Reshaping a minibinder against a formylglycine-generating enzyme family protein

The target, a formylglycine-generating enzyme family protein from Gammaproteobacteria, had this sequence: MIDRSHLLPPVFPFPWACDWGEDDFGPWVAFRIKGLRQALRWVPPGAFRGERPARAIISRGLWLADTACTQGLWQAVMGRNPSRFQGQERPVENLSWDDVQDFLQRLNDMLPGLEARLPSEAEWEHGCRAGTETAFWFGDAITTDQVNYDGNHPTGGTPKGAYRKQTVDVTALPCNAWGLYQMHGNVWEWCSDWYADDYPSDERYDPEGPGTGVRRVCRGGSWFNHAVFCRSALRSHRRPDRRGGGRGFRLARGPEAGPAEPVRSKGQEDGG

The starting minibinder, our first baseline, had this one: MEYFSVEIRVDDVERLTEEDIAELSSLVAEDGIYYKKVEGNYMYFLVDDDLEYDDAEDMILNWVDLILEER

Co-folded model of the target and the binder:
Amino acid sequence: MIDRSHLLPPVFPFPWACDWGEDDFGPWVAFRIKGLRQALRWVPPGAFRGERPARAIISRGLWLADTACTQGLWQAVMGRNPSRFQGQERPVENLSWDDVQDFLQRLNDMLPGLEARLPSEAEWEHGCRAGTETAFWFGDAITTDQVNYDGNHPTGGTPKGAYRKQTVDVTALPCNAWGLYQMHGNVWEWCSDWYADDYPSDERYDPEGPGTGVRRVCRGGSWFNHAVFCRSALRSHRRPDRRGGGRGFRLARGPEAGPAEPVRSKGQEDGG
Amino acid sequence: MEYFSVEIRVDDVERLTEEDIAELSSLVAEDGIYYKKVEGNYMYFLVDDDLEYDDAEDMILNWVDLILEER
């Protein structure tokens, strides 16, 4: 059990939630659309060392879907399933960043107050690492029992494994310490950011990327990639209208602005 | 012997040096992808017939991204 007494969500549960609780992975909440369920995990505030930027700080916690969006949930919202590898519990894939925006708009219309979005790449990496600074959550190497990737091309000096040549169900392989499944491998996951090569400093608070750009960020690697592409720090990017195999997403929500706490307007405090 | 040709748009192709292209060529060959030439913003490859075009494109572009990121 992780002690999170000072890191707990400020609002919990929500009017839109169909279920909620706390377990060894921490607080969780779920919603349901047409019988299809999505759980979200509380991701506490924290910092991590990445490759770019060298250090990122997530100053407020957020909710992150415990899995990539399933084909079942996608179909319940969009009415179609674009995926190459069919299965209700498999990640939806073969979709563009633009398609995800349409999905989010429709989902949020169906469930007012959910305010689902894509995570920023910093939020994504923070969740993926779950407090670690190793190449992967699992350590400095991965096996194909942990991650769905092309096991013919493992981390250098480690044994080869299976090459499944397809996606697997979103919970078929182990989750990390925060209950987040398959952030390494299976499908690349779209993030909200425009891609930029450089960050202006070694340390960034709540980075969200530049305000404009050409390509959106993807993270995590997929079933057809060598192990090197599945590292927590590895960044990819594609044009927002590209649809390719092995590319999906997961939902995020928050941080909470709080209905009684507007954004800081001035240094006005309780008598101070 | 069973290959198909692909034409891949590479937005950042001018950032790749000859050394970068040689490295890319060596890396993608491990996946059954064989570099041919660059003309303008397009790179050309022969690809093993058992790969899908979209997978090959992503493999190529992922290596381009990694090569450029490591500089």

The site on the target combined aromatic residues, including Trp188, Trp223, Phe224 and Phe229, with arginines such as Arg238, Arg242 and Arg247. The binder met it mainly through its third helix. All structures and binding effects here were computed, and none was tested experimentally. Throughout, substitutions belong to the binder and their contact partners to the target.

The predicted grip of the Asp11Ile + Leu61Met variant neither tightened nor loosened. Isoleucine gave up Asp11's salt bridges to the target's Arg215 and Arg239, while methionine left Arg238 and only grazed Arg215. Those salt bridges therefore seemed dispensable. The baseline stayed.

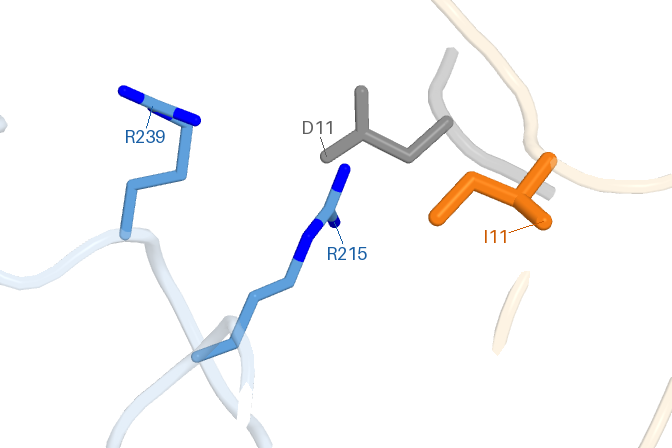
Asp11Ile near the target's Arg215 and Arg239, with the old side chain in gray, the new in orange and target residues in blue. Throughout, dashed lines are the polar contacts of just the one model drawn; a bond that most other predictions lack is treated as absent in the text.

Introduced into this binder, Asp12Ser + Leu66Val was a predicted setback. Serine lost the salt bridge to the target's Arg215, and the shorter valine still reached Phe229 but no longer Val228. Either the missing charge or the reduced hydrophobic contact could have been responsible.

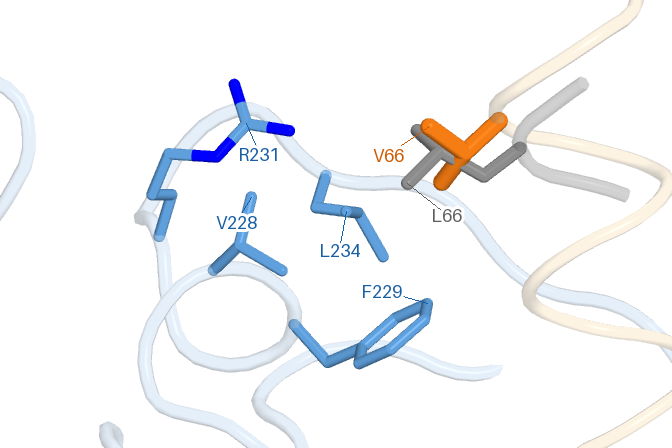
Leu66Val beside the target's Val228 and Phe229.

For Arg15Lys + Glu57Met + Leu61Met, the computation gave weaker binding. Lysine did not keep Arg15's salt bridge to the target's Asp197, and Met57 merely rested against Arg242, where glutamate had paired with its charge. Met61 lay against Arg238 as leucine had, so the lost charge pairs were the likelier cause.

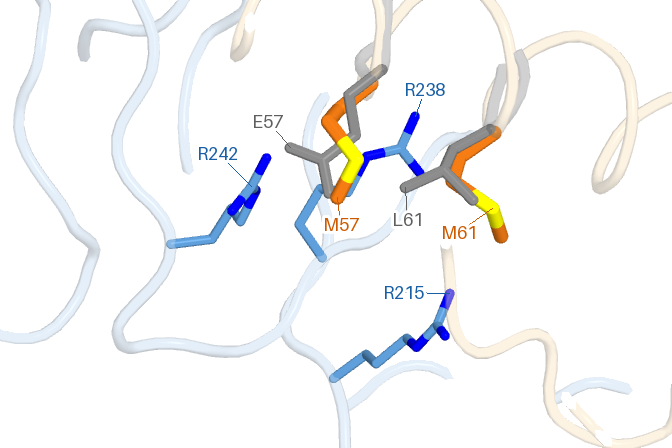
Leu61Met and Glu57Met with the target's Arg215, Arg238 and Arg242.

Taken together, Leu66Glu + Glu69Gln appeared to disfavor binding strongly in the model, which could not place the binder reliably. Leu66 had covered the target's Val228 and Phe229, and Glu69 had sat near the similarly charged Glu51. Putting a carboxylate on that hydrophobic patch plausibly outweighed any relief from repulsion.

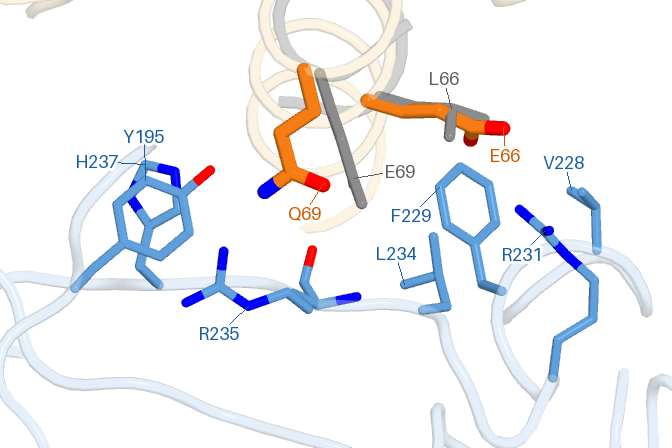
Leu66Glu and Glu69Gln, overlaid on the earlier pose, near the target's Tyr195, Val228 and Phe229.

Given Asp31Arg + Leu66Thr + Glu69Gly, the model expected greatly diminished binding, with no dependable arrangement of the complex. Asp31 had hydrogen-bonded to the target's His226, despite lying near the negative Asp150. Arginine might have disrupted that bond, threonine offered less hydrophobic surface, and glycine tends to destabilize helices, but their effects could not be separated.

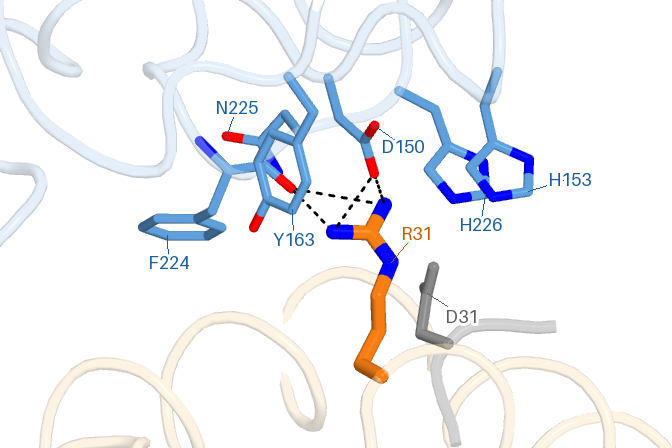
Asp31Arg near the target's Asp150 and His226.

The modeled grip of the Asp58Glu + Asp65Gln variant tightened. The longer Glu58 kept its contact with the target's Phe224 and its salt bridges to Arg238 and Arg247, though a backbone hydrogen bond to Arg238 went. Gln65 traded a salt bridge to Arg238 for hydrogen bonds to Tyr195, His237 and the Arg235 backbone. The binder's Arg9 also engaged Asp197, Arg215 and His237 as Asp11 let go. Longer polar side chains may have fitted better here, and this variant became the baseline.

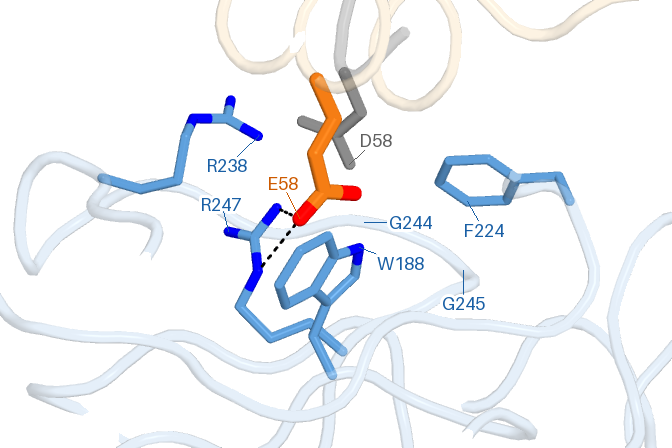
Asp58Glu among the target's Phe224, Arg238 and Arg247.

Asn62Phe + Glu69Lys was a severe predicted setback, leaving the binder's position uncertain. Asn62 had nestled against the target's Trp188 and Phe229 while hydrogen-bonding to Ser236. A phenyl ring could not make that bond and may have been too bulky. Lysine, meanwhile, reversed a charge at the edge of the interface, near Tyr195.

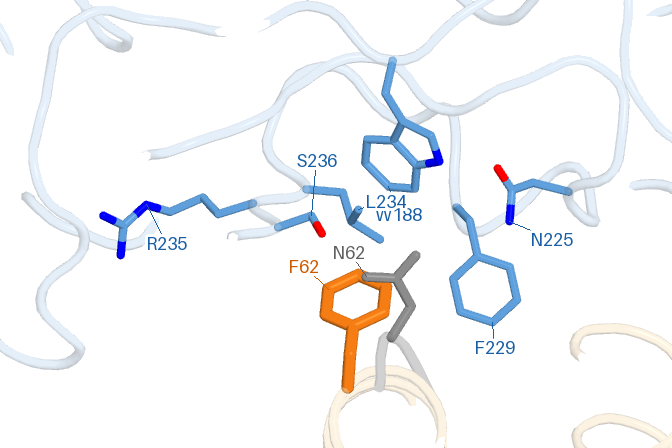
Asn62Phe beside the target's Trp188, Phe229 and Ser236.

For Glu69Gly + Glu70Asp, computed binding was much weaker, and no trustworthy complex emerged. The old contacts did not explain this, since Glu69 only brushed the target's Tyr195 and Glu70 had no lasting partner. Both replacements favor helices less than glutamate does, so the helix end may have suffered.

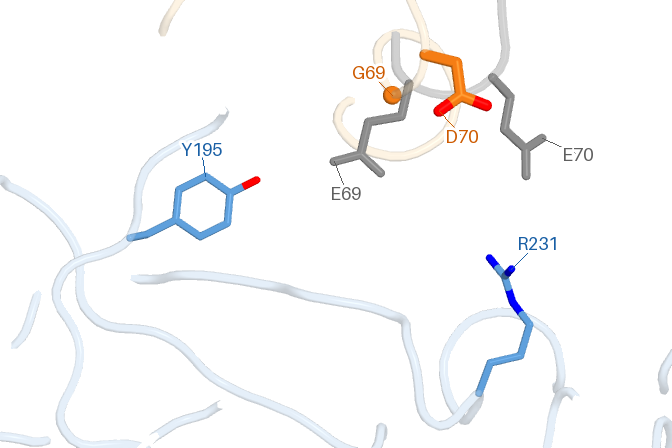
Glu69Gly and Glu70Asp, overlaid on the earlier pose, near the target's Tyr195 and Arg231.

In combination, Arg9Gly + Asp54Glu + Leu61Arg appeared to disfavor modeled binding sharply. Glycine lost Arg9's contacts with the target's Asp197, Arg215 and His237, and Glu54 dropped the salt bridge to Arg242. Arg61 brought a positive charge up against Arg215 and Arg238, a likely source of repulsion.

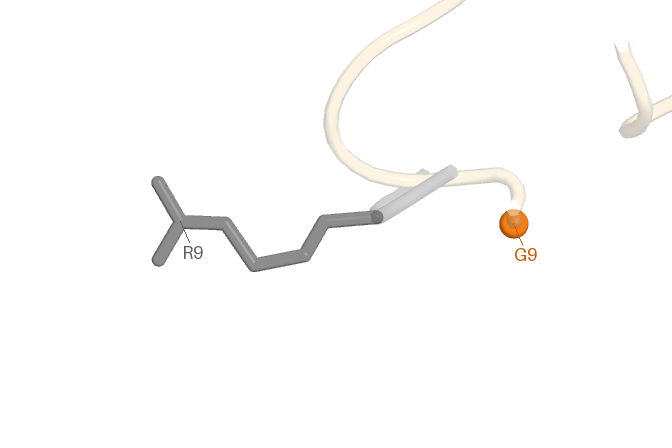
Arg9Gly, with the old binder overlaid on the new pose and no target residue near enough to draw.

Given Asp55Ile + Asn62Asp, the model expected improved binding. Isoleucine surrendered a salt bridge to the target's Arg84 but lay against Trp223 as well as Phe224. Asp62 stayed against Trp188 and Phe229, exchanged the Ser236 hydrogen bond for bonds to Trp188 and Asn225, and gained salt bridges to Arg238 and Arg247. Each seemed to suit its surroundings, a hydrocarbon beside rings and an acid beside arginines. Elsewhere, the binder's first helix regained salt bridges as Arg9 withdrew. This became the baseline.

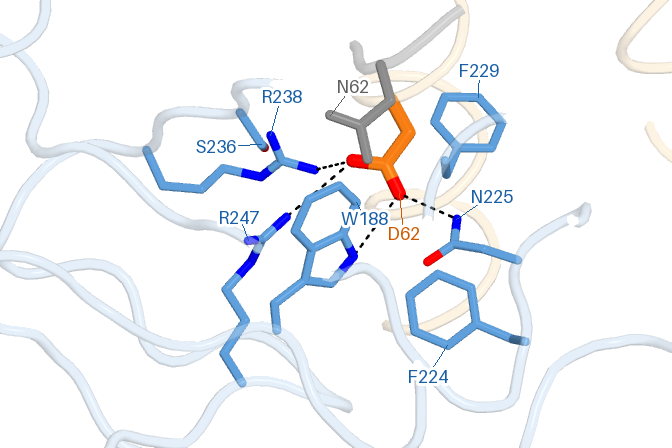
Asn62Asp among the target's Trp188, Asn225, Arg238 and Arg247.

The predicted grip of the Asp62Ile + Glu69Phe variant loosened greatly. Isoleucine still touched the target's Trp188 and Phe229 but forfeited aspartate's hydrogen bonds and salt bridges. Phe69 replaced a hydrogen bond to Tyr195 with contact against Asp197. Filling the space at position 62 was apparently not enough, although Phe69 may have shared the cost.

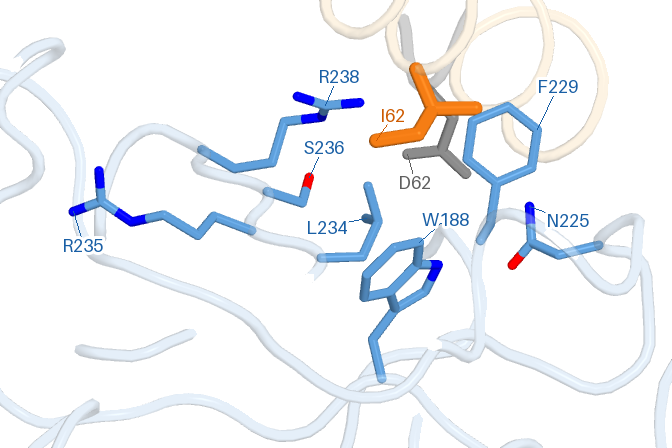
Asp62Ile beside the target's Trp188, Phe229 and Arg238.

Introducing Leu61Ala + Glu69Lys set predicted binding back. Alanine scarcely reached the target's Arg238, which leucine had leaned on, and lysine lost the hydrogen bond to Tyr195. The binder's Asp62 and Gln65 also lost bonds to Trp188 and Arg238, respectively, suggesting that the disturbance spread along the helix.

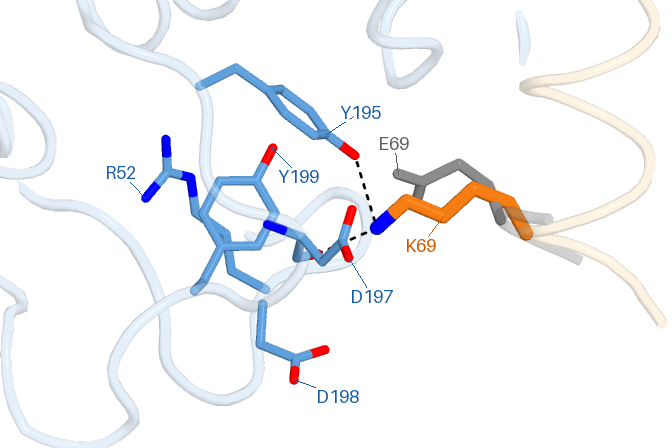
Glu69Lys near the target's Tyr195 and Asp197.

For Asp31Gln + Leu66Phe, the computation gave essentially unaltered binding. Gln31 removed the like-charge pairing with the target's Asp150 and stayed against His226, but hydrogen-bonded to the Phe224 backbone instead. Phe66 covered Val228 and Phe229 and extended to Leu234. The patch seemed to accept a larger hydrophobic residue, but the baseline stayed.

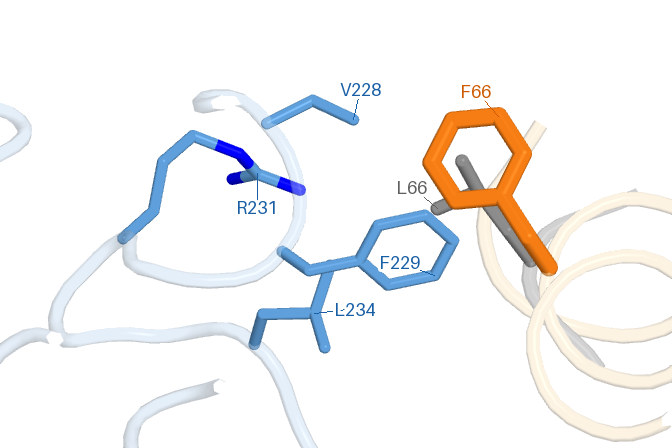
Leu66Phe with the target's Val228, Phe229 and Leu234.

Together, Asp54Ala + Trp63Gln + Glu70Arg appeared highly unfavorable for computed binding. The substitutions at 54 and 70 removed salt bridges to the target's Arg84 and Arg231. Gln63 retained Phe229 but lost His226, both of which the broad tryptophan ring had spanned. Any of these losses could have mattered.

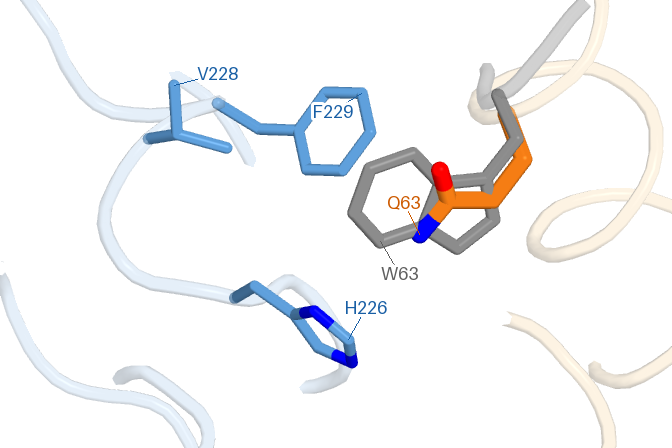
Trp63Gln beside the target's His226 and Phe229.

Given Leu61Pro + Leu66Met, the model expected much poorer binding and found no convincing placement. The leucines had rested on the target's Arg238 and on its Val228 and Phe229, respectively. Methionine preserves hydrophobic character, so the stronger suspect was proline, which breaks backbone hydrogen bonding within a helix.

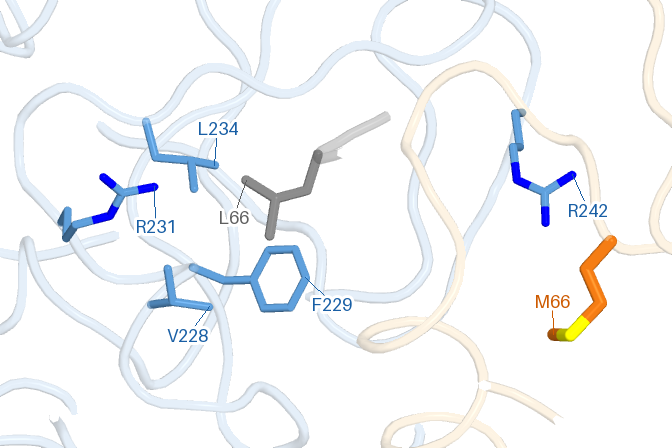
Leu66Met, overlaid on the earlier pose, near the target's Val228 and Phe229.

The modeled grip of the Arg9Ser + Ser26Lys + Glu30Leu variant tightened. Arg9 had by now been sitting near the target's positive Arg239, whereas serine just skimmed Arg215. Position 26 had no stable partner before or after. Leu30 kept glutamate's contact with His153 and added His226. Less repulsion and more nonpolar contact with the histidine rings could both have helped, and this became the baseline.

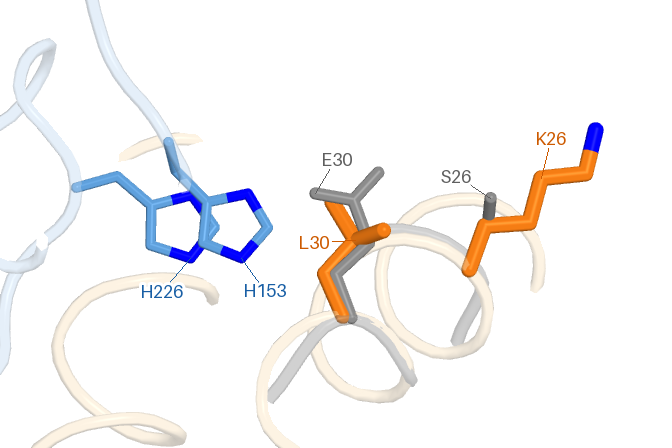
Glu30Leu and Ser26Lys, shown with the target's His153 and His226.

Ser9Phe + Gln65Asp was a neutral change for predicted binding. Phe9 made only glancing contact with the target's Arg239. Asp65 kept glutamine's interactions with Ser236 and His237 and turned the hydrogen bond to Arg238 into a salt bridge. Either polar residue seemed workable there, so the baseline was retained.

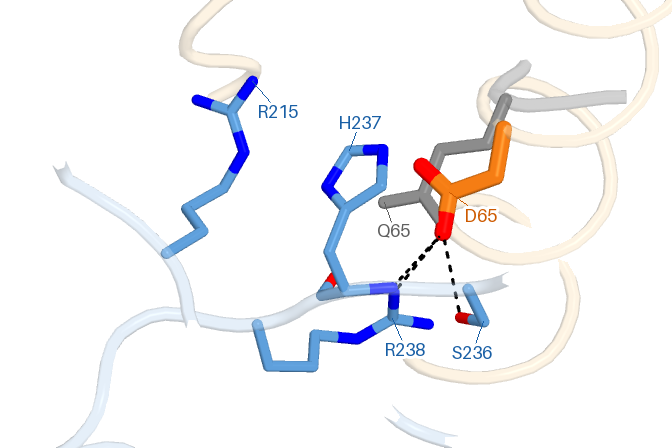
Gln65Asp beside the target's Ser236, His237 and Arg238.

The best design thus carried Arg9Ser + Ser26Lys + Glu30Leu + Asp55Ile + Asp58Glu + Asn62Asp + Asp65Gln. It was predicted to bind far better than the start, through a confidently modeled interface, and had this sequence: MEYFSVEISVDDVERLTEEDIAELSKLVALDGIYYKKVEGNYMYFLVDDDLEYDIAEEMILDWVQLILEER

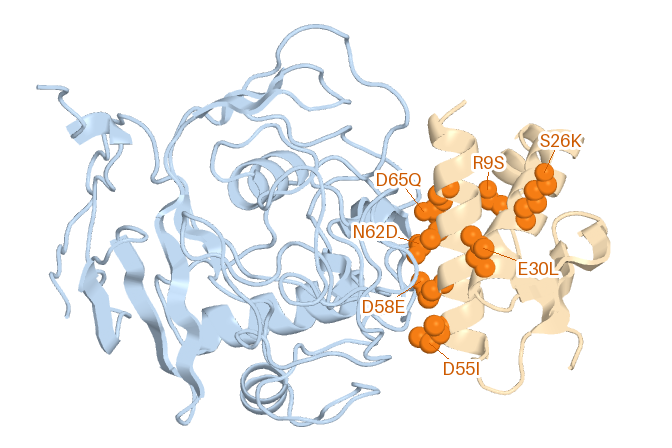
The final complex, with the target in pale blue, the binder in pale orange and side chains differing from the start as orange spheres.

So what did this target want? Substitutions always came in groups, so individual preferences remained inferences. The predictions favored an intact third helix presenting acids to the target's arginines: Glu58 and the compact Asp62 to Arg238 and Arg247, Glu57 to Arg242, and Asp54 to Arg84. Around them, they favored hydrophobic side chains, with the binder's Ile55 and Met59 on the target's Phe224, Trp63 across His226 and Phe229, leucine or phenylalanine at 66 on Phe229, and Leu30 against His153 and His226. Binder position 65 suited glutamine or aspartate, and position 61 leucine or methionine.

The predictions argued against hydrophobic residues at binder position 62, small or polar ones at 66, a positive charge at 61, and proline or glycine in that helix. Every variant that replaced Glu69 also fared worse in the models, so keeping it was the safer choice despite its modest contacts.